The target is a DUF6314 domain-containing protein from Actinomycetes.

Target sequence: MDRYGDEEPDPRTLLGRWGFSRTIDDRFAGDRKTVDGTITLSADGERVRWYEEGTLHLDGQDLPVTRTMFVEPRGDGWFVVFEDGHDFHPWTTGEQVQHLCGRDLYSGRIDVGDRPEPDAWTVRWDVAGPEKDYTMTTRLTGGR

Starting nanobody, numbered sequentially along the chain: EVQLVESGGGLVQAGGSLRLSCVASGIKGSIDRMAWYRQPPGNERDWVATIFDGSPYYADSVKGRFTVSRDNAKNTLYLQMNSLEPEDTATYYCWDSKFYIWGQGTLVTVSS

Predicted structure:
């Protein structure tokens, strides 16, 4: 039996404070940027609050950055939403998901490490559109 | 240099109006969404309004009173605030979805 299709990880198994590193290979802008910092996954009623805070490193600049999202129950699964409440994408691990945002195609993948208590995981987004062409890869470590 | 710079804050009496501006510079390519947040004195930063793909979205507390808009040619985000109430007193911050960076903030004080 193939173990890859047994179950989707419940995002509540990832609650905790994660160090992260992110690489943004931006082919439209012709540069490569990095971000490092902390992602905190915390309980927020029935959903998980995803809080990112870190430093963006772009040639000659170090800029503080933050983002808040939520992972909320949706039917039998989970869905990622922006802080303003709009849908982003389903919470699906081990497979690629796609969504169209205006004229931009977002193709993403979440890969979670060893179960049942992963100590590392990755999130990848490939984004393509008339004024966008980048790959964003985030590696999270440490958790608990 | 990549930055967001807010302006237009100030002191205004209840019932009055202000228009805030946020100029984004040094950012190449499109930005999916830009947003206004506010931080009342002694409180956490709260979402106020977003413009996404030309469409505005608002927190319930500001609907009908605030209008968010964006001039893509000038890479400038606006917030028109009408019928201001003392509860609107806060530092207002601009945020972008490409880099998740913040401006320095502009203070709005609404006196009763």
């Amino acid at each position: 039996m193939d173990r890859y299709g047994d179950e989707e990880p419940d995002p509540r198994t990832l609650l905790g404070r994660w160090g992260f590193s992110r690489t943004i290979d931006d082919r439209f802008a012709g540069d490569r940027k990095t971000v490092d910092g902390t992602i905190t996954l915390s309980a927020d009623g029935e959903r998980v609050r995803w809080y990112e805070e870190g430093t963006l490193h772009l040639d000659g600049q170090d800029l503080p950055v933050t983002r808040t999202m939520f992972v909320e129950p949706r039917g039998d699964g989970w869905f990622v939403v922006f802080e303003d409440g709009h849908d982003f994408h389903p919470w699906t691990t081990g497979e690629q998901v796609q969504h169209l945002c205006g004229r931009d195609l977002y193709s993403g993948r979440i890969d979670v490490g060893d179960r049942p208590e992963p100590d590392a995981w990755t999130v990848r987004w490939d984004v393509a559109g008339p004024e966008k062409d980048y790959t964003m890869t985030t590696r999270l470590t440490g958790g608990r | 240099e990549v930055q967001l710079v807010e302006s237009g804050g100030g002191l205004v009496q209840a019932g009055g109006s202000l228009r805030l501006s946020c100029v984004a510079s040094g950012i190449k390519g499109s930005i999916d969404r830009m947003a206004w947040y506010r931080q009342p004195p002694g409180n956490e930063r709260d979402w106020v309004a977003t413009i996404f793909d030309g469409s505005p979205y608002y927190a319930d507390s500001v609907k009908g009173r605030f209008t968010v808009s964006r001039d893509n040619a000038k890479n400038t985000l606006y917030l028109q605030m009408n019928s201001l109430e003392p509860e609107d007193t806060a530092t207002y911050y601009c945020w972008d979805s490409k880099f998740y960076i913040w401006g320095q903030g502009t203070l709005v004080t609404v006196s009763s």

All structures and binding effects here are computed predictions, not experimental findings.

## Trial 1: G29A

G29A, in CDR1, gives a poorer predicted binder. Gly29 grazes target Phe28 and Glu131, while alanine grazes only Glu131. So small a contact change explains little, though the loop may prefer glycine's flexibility. The starting design remains the incumbent.

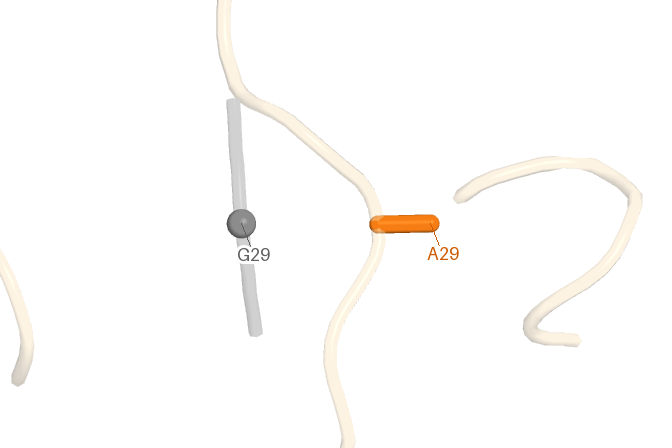
G29A, with the old binder laid onto the new pose (old side chain gray, new orange; target residues, blue in close-ups, are too distant to draw here). Each close-up shows one of several predicted models, with close polar atoms joined by dashes; the discussion ignores those that don't recur across predictions.

## Trial 2: R33K/Y100Q

With R33K/Y100Q, computed binding goes down, and the pair is dropped. In CDR1, Lys33 preserves the arginine's packing on target Phe82 and salt bridge to Asp84. In CDR3, Gln100 keeps the backbone hydrogen bond to target Thr66 and still lies against Arg67, but lacks the tyrosine's hydrogen bond to that arginine. This loss may contribute, although neither edit is isolated.

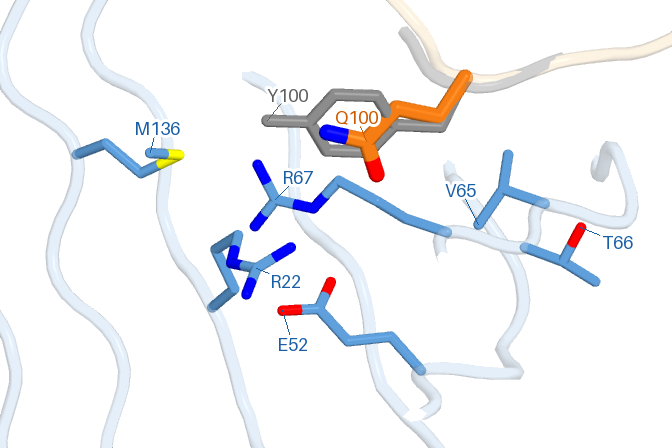
Y100Q beside target Val65, Thr66 and Arg67.

## Trial 3: Y100A

Y100A is predicted to be strongly deleterious and is discarded. Alanine removes the ring and hydroxyl with which Tyr100 engages target Arg67. The variant has no reliable placement on the target, so its contacts cannot confirm a cause.

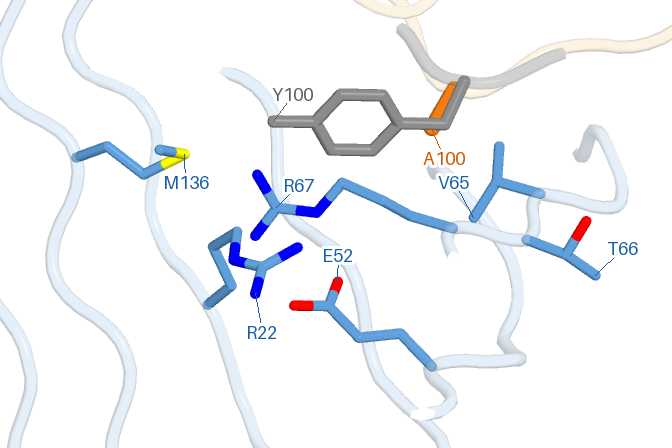
Y100A laid onto the incumbent's pose, near target Thr66 and Arg67.

## Trial 4: Y57H/I101L

Y57H/I101L is a much poorer predicted binder, leaving the incumbent in place. Tyr57 in CDR2 had rested on target His86, and Ile101 in CDR3 on target Leu63 and Val65. Both edits look conservative, yet the binding arrangement becomes uncertain, and either could be responsible.

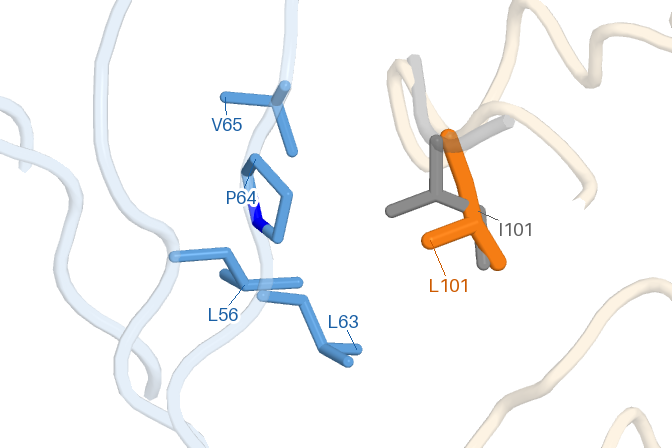
I101L laid onto the incumbent's pose, near target Leu63 and Val65.

## Trial 5: K28W/F99E

Computed binding goes down sharply with K28W/F99E, which is set aside. Lys28 in CDR1 had touched target Ala29, while Phe99 in CDR3 lay against target Lys33 and Leu56. No dependable pose emerges. A charge beside that leucine could be costly, as could tryptophan's bulk at 28.

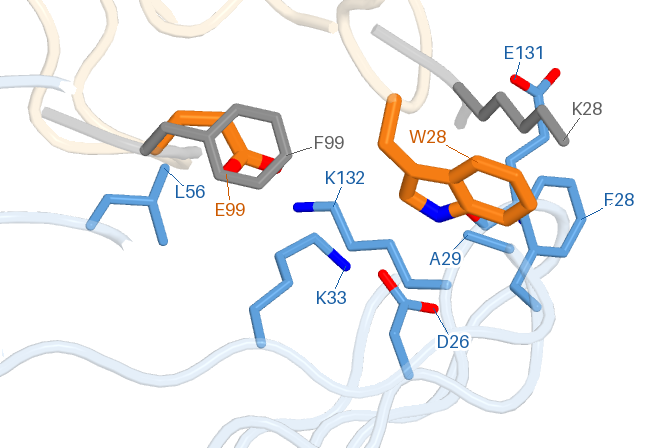
F99E and K28W laid onto the incumbent's pose, with target Ala29, Lys33 and Leu56.

## Trial 6: Y100D

Y100D is also predicted to be strongly deleterious and is not kept. Aspartate might in principle pair with target Arg67, the tyrosine's partner, but the variant finds no convincing pose. Opposite charge alone is evidently insufficient here.

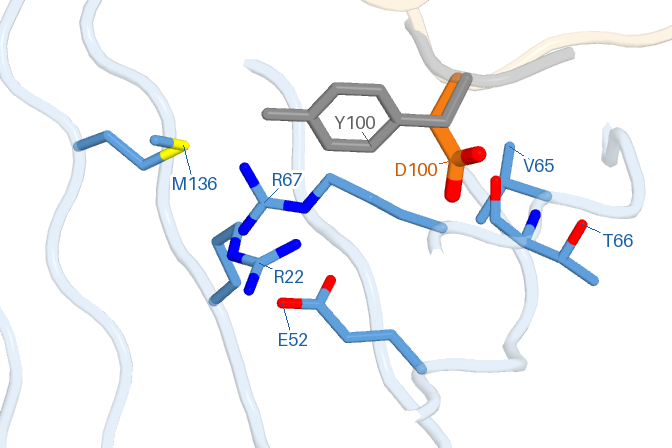
Y100D laid onto the incumbent's pose, near target Arg22, Glu52 and Arg67.

## Trial 7: Y57R/Y100G

Y57R/Y100G is a better predicted binder and becomes the incumbent. Arg57 still rests on target His86 and adds hydrogen bonds to the backbone of Asp84 and Gly85, a natural role for a long donor side chain. Gly100 gives up the contacts with target Arg67 but retains the backbone bond to Thr66.

The new CDR2 bonds may offset that loss, though the edits are not separated. Tyrosine at 100 is thus dispensable in this combination, and the contacts do not explain why glycine is tolerated when alanine was not.

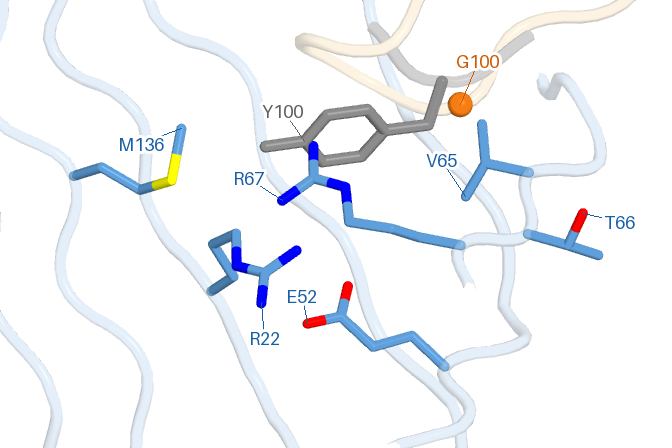
Y100G beside target Thr66 and Arg67.

## Trial 8: I101S

I101S is predicted to be neutral, so isoleucine stays. Its packing on target Leu63 and Val65 gives way to serine's faint contact with Pro64 and Val65, and binder Val2 loses its backbone hydrogen bond to target Gln61. These contacts apparently contribute little in this design.

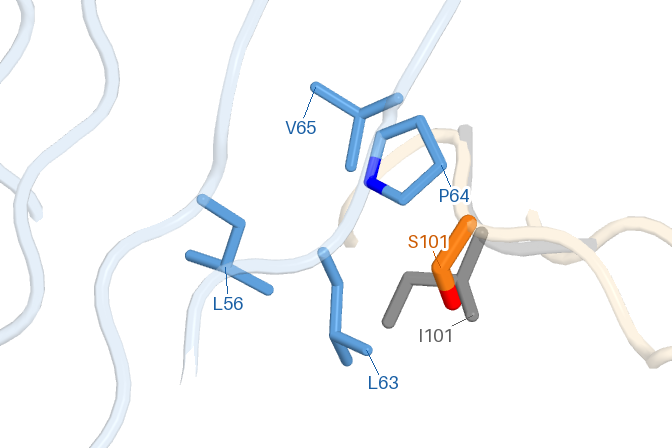
I101S beside target Leu63, Pro64 and Val65.

## Trial 9: K98Y

Computed binding goes up with K98Y, in CDR3, and the edit joins the incumbent. Lysine's salt bridge to target Asp26 is replaced by a tyrosine hydrogen bond to the same residue, packing on Tyr134 and a backbone hydrogen bond to Arg67. Offering both a polar tip and a broad ring probably suits this mixed surface, even though binder Thr50 loses its hydrogen bond to target Asp84.

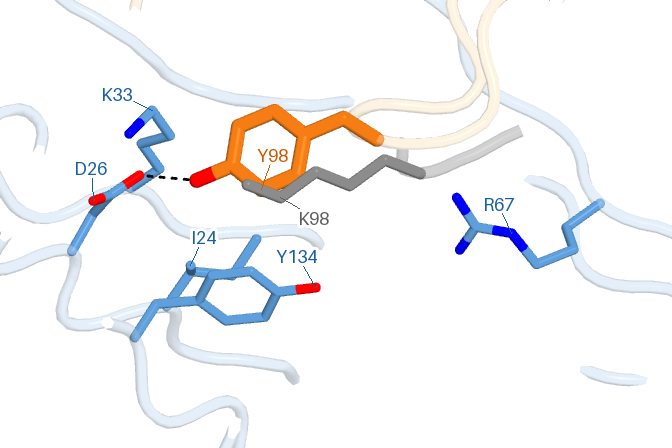
K98Y among target Asp26, Arg67 and Tyr134.

## Trial 10: S97D/Y98I

S97D/Y98I, both in CDR3, leaves computed binding about level and is not adopted. Asp97 keeps serine's backbone bond to target Arg67. Ile98 only brushes that arginine, surrendering the tyrosine's contacts with target Asp26 and Tyr134. Binder Phe99 also leaves target Leu58, while binder Thr50 regains its bond to target Asp84. Compensation is possible, but the contacts do not clearly explain why the losses cost so little.

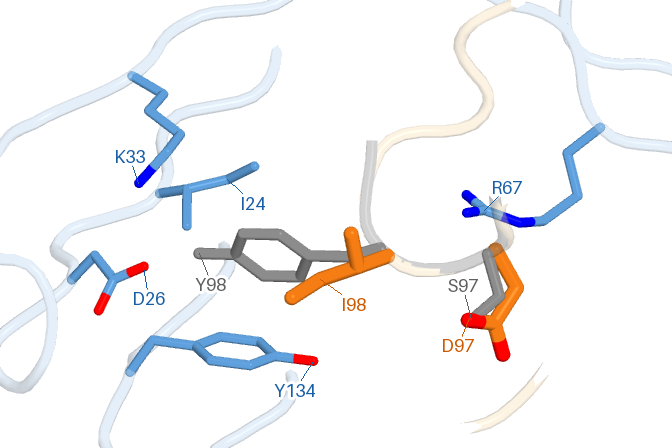
S97D and Y98I near target Asp26, Arg67 and Tyr134.

## Trial 11: I31T

I31T, in CDR1, is predicted to be neutral, and the incumbent stands. Ile31 has no persistent target contact, and threonine merely skims target Lys132. Binder Tyr98 gains packing on target Lys33, without evident benefit.

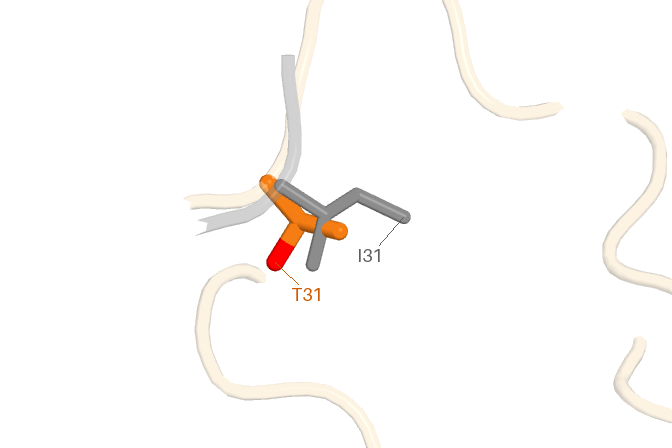
I31T, with no target residue near enough to draw.

## Trial 12: D32Y/G100N

D32Y/G100N is a poorer predicted binder and is rejected. Asp32 in CDR1 had formed a salt bridge to target Lys132, hydrogen-bonded to Tyr106 and packed on Cys101, despite the nearby negative charge of Asp104. Neither Tyr32 nor Asn100 holds a steady contact, so the backbone bond from position 100 to target Thr66 disappears too.

The binder shifts, losing backbone bonds from its Ser30 to target Glu131 and from its Ser97 to target Arg67. Both loops seem to loosen, and either edit could be the trigger.

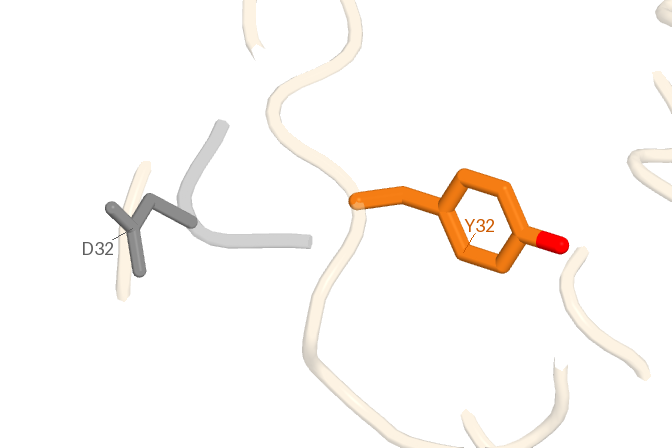
D32Y, with the old binder laid onto the new pose and no target residue near enough to draw.

## Trial 13: F52V/F99L

F52V/F99L is predicted to be beneficial and is carried forward. In CDR2, Val52 only grazes target His86 and Cys101, where phenylalanine had packed. Leu99 keeps contact with target Lys33 and Leu56 but not Leu58. Meanwhile, binder Ser30 gains hydrogen bonds to target Lys132, and binder Arg33 to target His86. Smaller hydrophobic side chains may let CDR1 settle more favorably, though the benefit belongs to the pair.

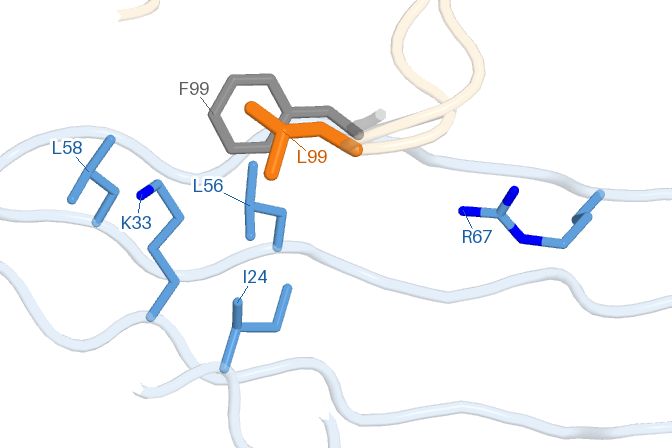
F99L among target Lys33, Leu56 and Leu58.

## Trial 14: S55D/G100L

S55D/G100L is predicted to be neutral and is not retained. In CDR2, Asp55 hydrogen-bonds to target His86, where serine had no lasting contact. Leu100 adds packing on target Val65 and Arg67 while preserving the Thr66 backbone bond, and binder Trp47 gains contact with target Glu83. Losses may cancel these gains: binder Ser30 and Ser97 each give up a hydrogen bond, to target Lys132 and Arg67 respectively, and binder Tyr98 leaves target Ile24.

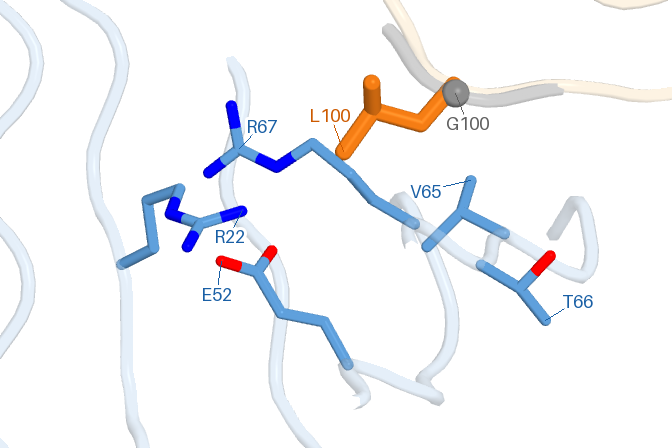
G100L beside target Val65, Thr66 and Arg67.

## Trial 15: I31T/P56L

Computed binding is essentially unchanged by I31T/P56L, so the incumbent holds. Thr31 loses isoleucine's slight contact with target Lys132, and CDR2 position 56 stays out of steady contact. Binder Asp53 gains a hydrogen bond to the target Gly102 backbone, perhaps balancing the loss of binder Ser30's bonds to target Lys132 and binder Asp32's packing on target Tyr106.

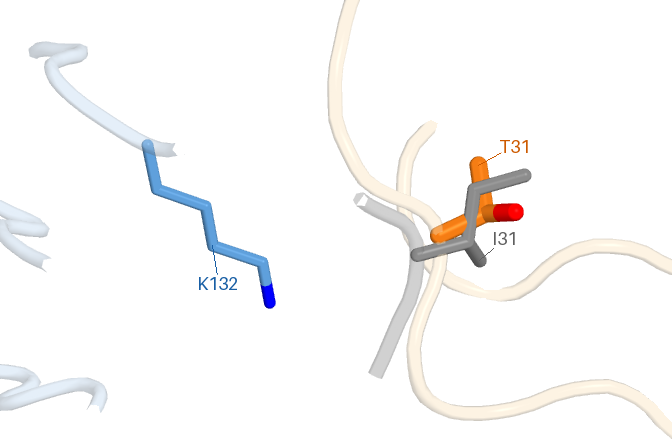
I31T beside target Lys132.

## The best design

The best design carries F52V/Y57R/K98Y/F99L/Y100G. It is a far better predicted binder than the start, with a confidently modelled interface.

Final sequence: EVQLVESGGGLVQAGGSLRLSCVASGIKGSIDRMAWYRQPPGNERDWVATIVDGSPRYADSVKGRFTVSRDNAKNTLYLQMNSLEPEDTATYYCWDSYLGIWGQGTLVTVSS

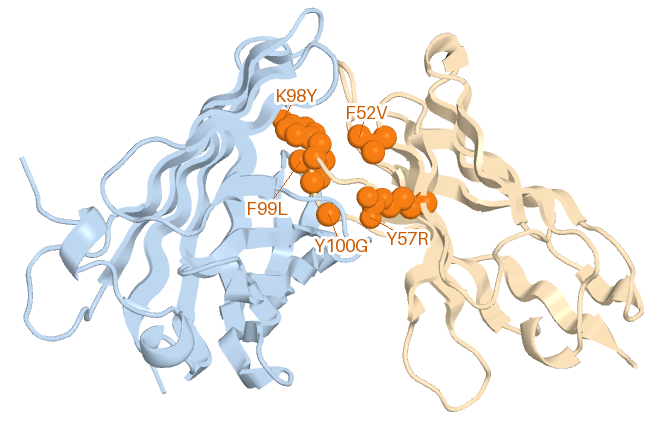
The final complex, with the target pale blue, the binder pale orange and the changed side chains as orange spheres.

## What the predictions favor

The predictions favor a CDR3 held against target Thr66 and Arg67 by hydrogen bonds, from the binder's backbone at 97, 98 and 100 and from its Trp95 and Trp102. Tyrosine at 98, reaching target Asp26 and Tyr134, is the only edit with a predicted benefit in isolation, although isoleucine matches it alongside S97D. Position 99 appears to suit a hydrophobic side chain against target Leu56. Position 100 follows no simple size rule: tyrosine, glycine and leucine each fit in some background, and each keeps the Thr66 bond.

Around target Glu83 to His86, the favored binder offers hydrogen-bond donors: Arg33, Tyr37, Thr50 and Arg57. Binder Ser30 and Asp32 provide polar partners for target Lys132. Positions 31 and 101 tolerate the small polar residues tried.

The clearest edits to avoid are alanine at 29 and alanine or aspartate at 100, each predicted to be deleterious alone in the starting design. R33K/Y100Q, Y57H/I101L, K28W/F99E and D32Y/G100N are disfavored only as pairs.